# Editing a minibinder against an LPP20-like lipoprotein

The target is a lipoprotein LPP20-like domain-containing protein from Oceanospirillum, possibly just one domain of it. The site is a mostly helical, largely hydrophobic surface, with a strand and loops contributing and several charged side chains nearby.

Target sequence: MKKHLLSTAALTSVLVLGLSACSSTPEEEQVAVPTYPSWIDKPVVADGIAESACVSSSGNMTLDKKRATANARAMIAQSIESRIKAMDKTYQRVTESEQEMTSGSTFESVSKQVTEQNLRGTKVLESGYFKINDKNQYCVMVGFGQQETKAIFDNAMNAAKAEMSPTSERAMYEEFRAYKAQQEMEESLR

The binder has 65 residues, forming an N-terminal loop and two helices.

Starting design: NSSSPPLGNPPIIEIIILTIQIYKLERKIEKLESSGDDSEEKQRRIRRYKRAKRRLRRILRELLQ

Every structure and outcome here is computed, and none comes from a binding measurement.

## Arg48Trp/Tyr49Phe/Ala52Arg

On binder helix 2, Arg48 grazes target Thr95 and Glu96, Tyr49 hydrogen-bonds to target Glu100, and Ala52 rests on target Val94 and Thr95. The mutant ranks lower than the start. In a shifted pose, Trp48 bonds to target Glu100 and Arg52 to target Tyr91, while Phe49 has no lasting partner. Crowding at 52 or the missing hydroxyl at 49 could be responsible.

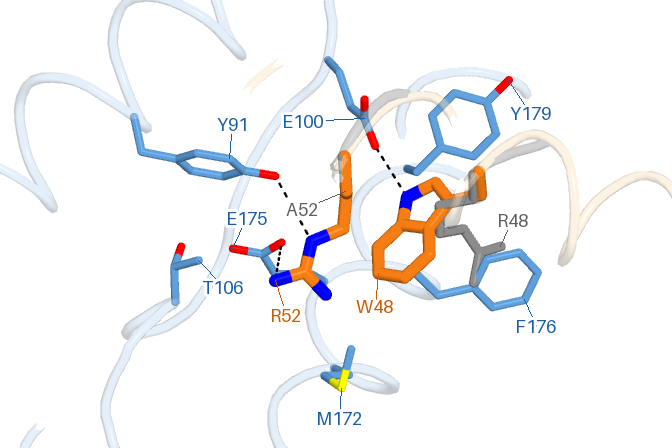
Ala52Arg and Arg48Trp near target Tyr91 and Glu100, with the old binder overlaid on the new pose, old side chains gray, new ones orange and target residues blue. Only one of the repeated predictions is pictured each time, with dashes for its possible hydrogen bonds; some don't hold up in repeat predictions, and the text doesn't count them.

## Leu7Phe/Pro11His/Ile59Glu

In the binder loop, Leu7 has no stable contact and Pro11 brushes target Arg83; on helix 2, Ile59 just reaches target Thr90. Predicted affinity falls. The pose moves, neither new loop residue engages, and Glu59 still only skims Thr90, so the contacts explain little.

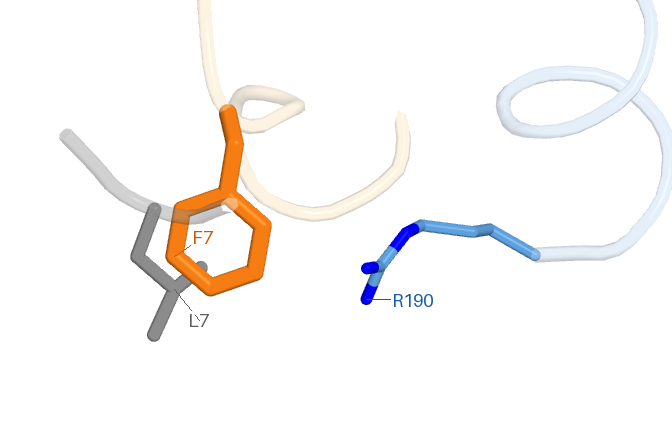
Leu7Phe with target Arg190, the old binder overlaid on the new pose.

## Thr19Gln

Thr19, on binder helix 1, lies against target Phe153 and Phe176. The ranking hardly changes, and the start remains the running best. Gln19 keeps only Phe153, which suggests that the Phe176 contact matters little.

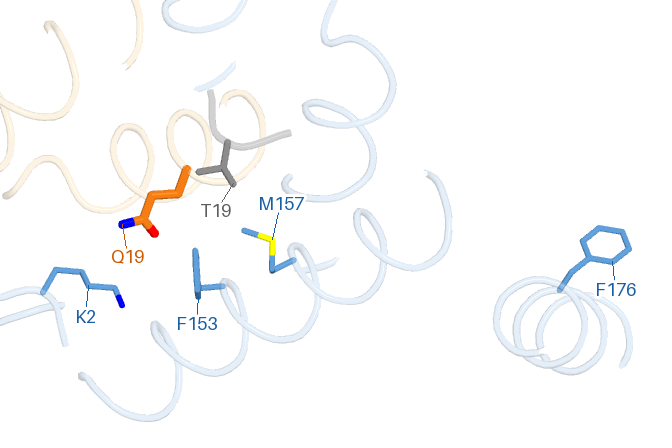
Thr19Gln beside target Phe153, Met157 and Phe176.

## Ile16Ala/Leu56Met

Binder Ile16, on helix 1, meets target Phe153, and Leu56, on helix 2, meets target Tyr91 and Val94. This mutant scores below the start. Both replacements keep those partners, but the binder shifts and its Ile13 leaves target Ile80. Alanine may fill too little space, though the methionine could also contribute.

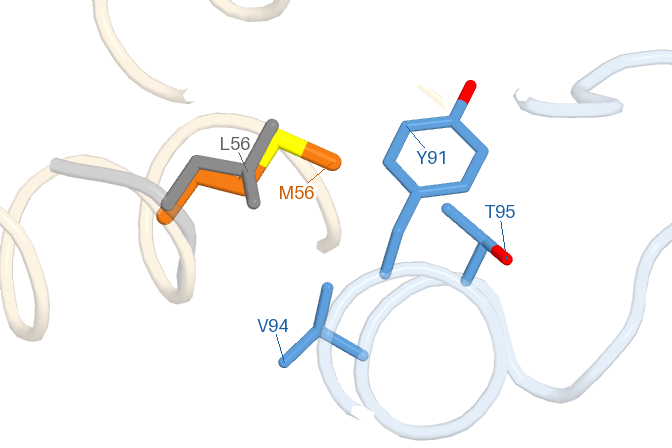
Leu56Met with target Tyr91, Val94 and Thr95, the old binder overlaid on the new pose.

## Asn9Ser/Ile16Glu

Asn9, in the binder loop, hydrogen-bonds to the backbone of target Ala50, while Ile16 sits against target Phe153. The predicted effect is strongly negative. No reliable pose emerges. Burying a carboxylate beside an aromatic ring is a plausible cost, but it cannot be separated from the loop edit.

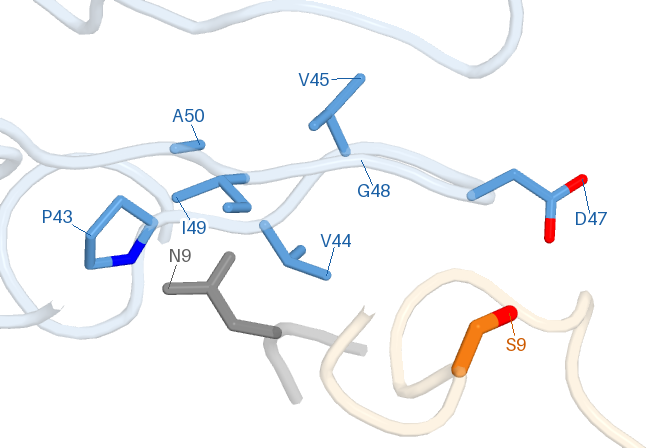
Asn9Ser near target Ile49 and Ala50, the mutant overlaid on the earlier pose.

## Ile20Val

Midway along binder helix 1, Ile20 touches target Thr106, Ala156, Met157 and Ala160. The mutant ranks higher and becomes the running best. Val20 keeps all but Ala160, and the binder resettles, bringing its Ile12 onto target Asp47 and Gly48 and its Ile17 onto target Phe107. Losing a methyl group probably lets the helix seat more comfortably while staying hydrophobic.

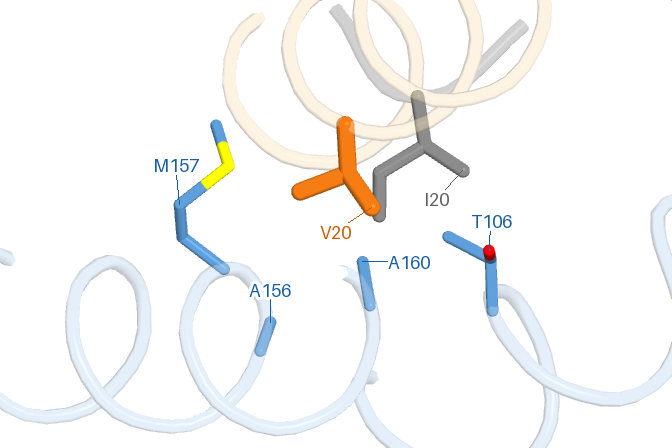
Ile20Val among target Thr106, Ala156, Met157 and Ala160.

## Tyr23Ile/Lys31Val/Arg45Asn

On binder helix 1, Tyr23 now lies across target Met157, Ala160 and Lys161, and Lys31 grazes target Met164 and Pro166. Arg45, on helix 2, forms a salt bridge with target Glu100. Predicted affinity falls sharply. Ile23 meets target Met157, Met164 and Met172 in an altered pose, Val31 and Asn45 find no steady partner, and binder Asn9 loses its hydrogen bond. Removing the ring, the salt bridge or both may unseat the binder.

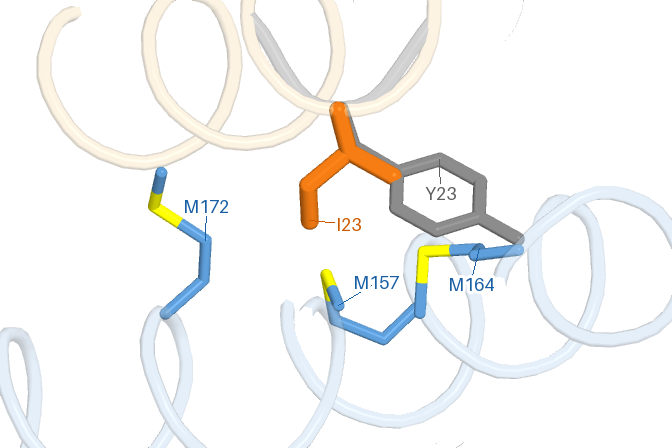
Tyr23Ile with target Met157, Met164 and Met172, the old binder overlaid on the new pose.

## Ile59Asn

Binder Ile59 makes only glancing contact with target Thr90 and Val94. The mutant ranks far worse. Asn59 still brushes Thr90, but the pose changes and distant binder Ile12 loses target Asp47, Gly48 and Ile49. The local contacts cannot explain so large an effect; perhaps isoleucine supports the packing between the binder's own helices.

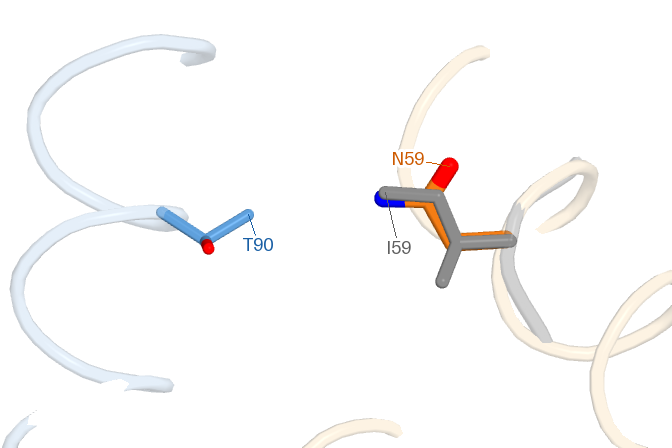
Ile59Asn beside target Thr90, the old binder overlaid on the new pose.

## Leu7Ala/Leu25Val/Arg55Phe

Binder Leu7 is unengaged, and Leu25, on helix 1, touches target Met101. Arg55, on helix 2, leans on target Val94, hydrogen-bonds to its backbone and pairs with target Glu96. This combination scores far below the running best, and its pose is too uncertain to read. Phenylalanine can make neither of arginine's polar interactions, a likely cost, though the edits are not tested separately.

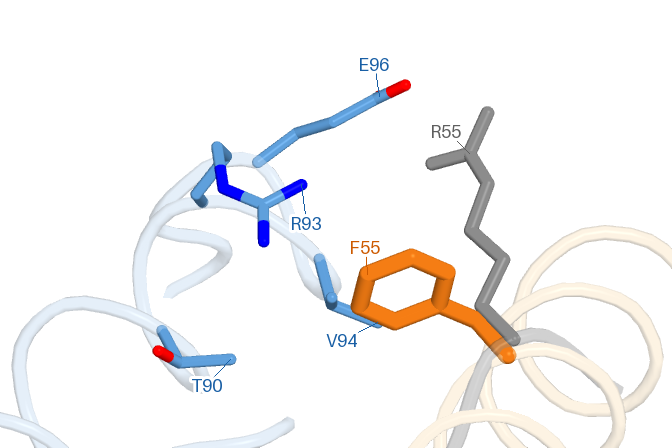
Arg55Phe near target Val94 and Glu96, the mutant overlaid on the earlier pose.

## Val20Ile/Arg48Lys/Tyr49Glu

Binder Val20 nestles against target Thr106, Ala156 and Met157, Arg48 skims target Glu98 and Met101, and Tyr49 rests on target Glu100 and Met101. The predicted effect is negative. The pose shifts, Ile20 adds target Phe153, and Lys48 and Glu49 make only marginal contact. Restoring isoleucine reverses an earlier gain, and Glu49 may also be repelled by target Glu100.

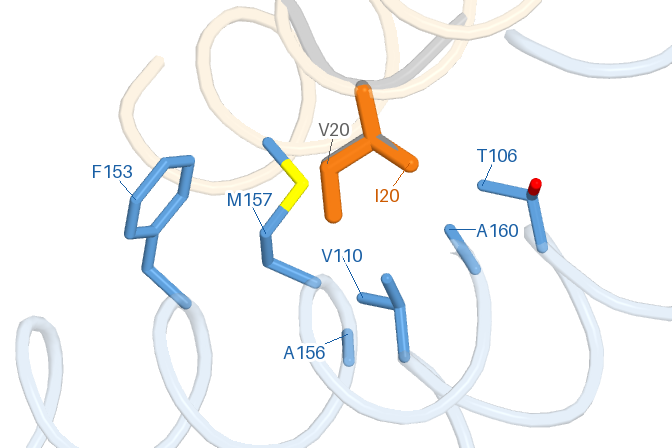
Val20Ile among target Thr106, Phe153, Ala156 and Met157, the old binder overlaid on the new pose.

## Ile13Leu

Near the start of binder helix 1, Ile13 contacts target Ile49, Ile80 and Arg83. Predicted affinity is essentially unchanged, and the edit is not kept. Leu13 holds those partners and adds target Val114, while binder Asn9 and Ile12 lose target Ile49. The patch appears to accept either aliphatic shape.

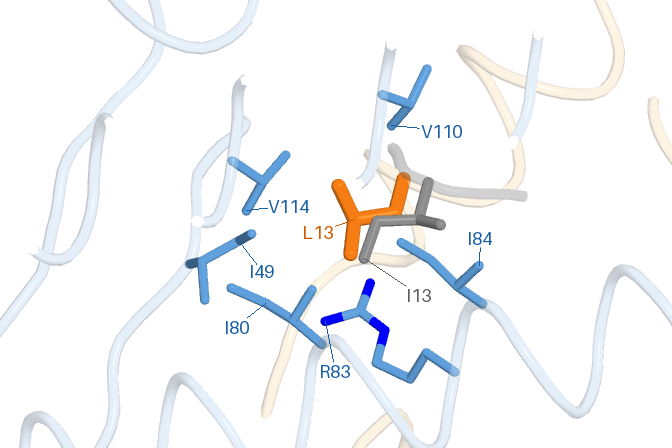
Ile13Leu with target Ile49, Ile80, Arg83 and Val114.

## Pro10Arg/Gln21Glu/Lys31Phe

The backbone of binder loop residue Pro10 hydrogen-bonds to target Arg83. On helix 1, Gln21 bonds to target Tyr91 and Thr106 and touches Ser103, while Lys31 brushes target Met164 and Pro166. Predicted affinity rises, and all three edits join Val20 in the running best. Arg10 forms a salt bridge with target Asp47, Glu21 retains glutamine's partners, and Phe31 has no persistent contact. The new ion pair may help, as may a carboxylate accepting bonds from hydroxyls, but neither is isolated.

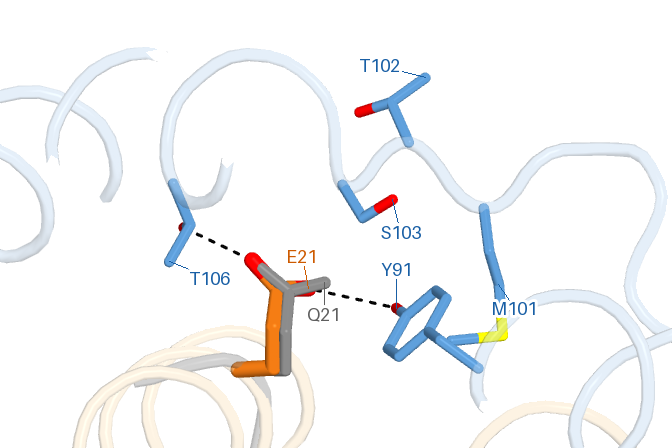
Gln21Glu with target Tyr91, Ser103 and Thr106.

## Leu7Thr/Ala52Gly

Binder Leu7 still lacks a partner, and Ala52 sits on target Thr95. The mutant ranks better, so both edits carry forward. Thr7 stays unengaged, Gly52 only grazes target Val94 and Thr95, and a shift brings binder Arg48 against target Glu96. Removing the methyl may ease the approach of helix 2, although a contribution from the loop cannot be excluded.

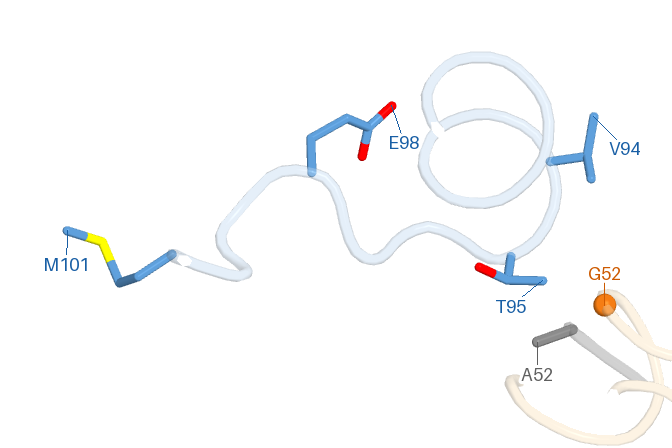
Ala52Gly near target Val94, Thr95, Glu98 and Met101.

## Ile16Val

Binder Ile16 now touches target Thr149 and Phe153. The mutant scores about level with the running best, which keeps isoleucine. Val16 holds only Phe153, so a slightly smaller branched hydrophobe seems sufficient.

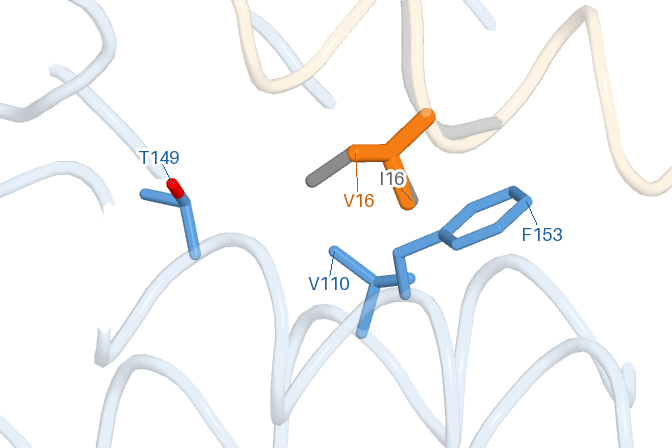
Ile16Val with target Val110, Thr149 and Phe153.

## Ile13Tyr/Glu14Gln

Binder Ile13 now contacts target Ile49, Ile84 and Val110. Its neighbor Glu14 lies along target Arg83 and Met87, forming a salt bridge with the arginine. The mutant ranks much lower. Tyr13 leaves Ile84 and reaches target Val114, Phe144 and Ile152, while Gln14 keeps only Met87. The lost ion pair, the bulky ring or both probably outweigh the added contacts.

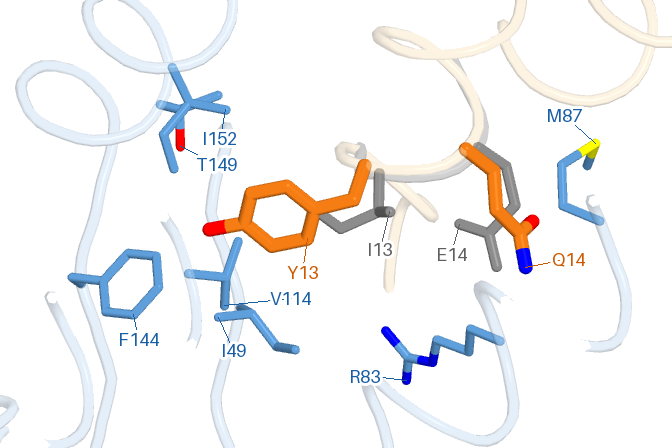
Ile13Tyr/Glu14Gln with target Ile49, Arg83, Met87, Val114 and Phe144.

## Leu7Thr/Pro10Arg/Ile20Val/Gln21Glu/Lys31Phe/Ala52Gly

The overall best carries these six edits. It ranks far higher than the start, and its interface is predicted with confidence.

Final design: NSSSPPTGNRPIIEIIILTVEIYKLERKIEFLESSGDDSEEKQRRIRRYKRGKRRLRRILRELLQ

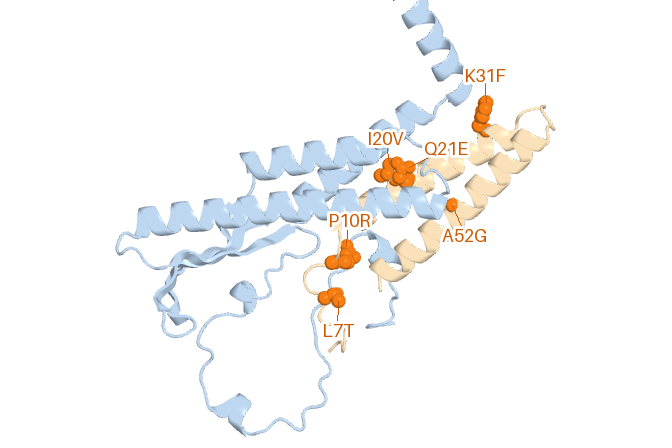
The final complex, with the target pale blue, the binder pale orange and side chains that differ from the start as orange spheres.

## What this target wants

The predictions favor a hydrophobic face on binder helix 1, with aliphatic residues at 12, 13, 16, 17 and 20 covering the target surface around Ile49, Phe107, Val110 and Phe153. Fit matters more than bulk: valine outranks isoleucine at 20, while leucine at 13 and valine at 16 are tolerated. Binder Tyr23 extends this face over target Met157 and Ala160.

Around it, the favored design pairs binder Arg10 with target Asp47, binder Glu14 with target Arg83 and binder Lys24 with target Glu163, and places a hydrogen-bond acceptor at 21 for target Tyr91 and Thr106. Helix 2 offers arginines at 51 and 55 to target Glu96, a small residue at 52, and hydrophobes at 56 and 59 against target Val94.

The clearest thing to avoid is a polar residue such as asparagine at binder position 59. With less certainty, because the edits come in combination, the predictions also disfavor alanine or glutamate at 16, bulky residues at 13 or 52, and removing the ring at 23 or the charges at 14 and 55.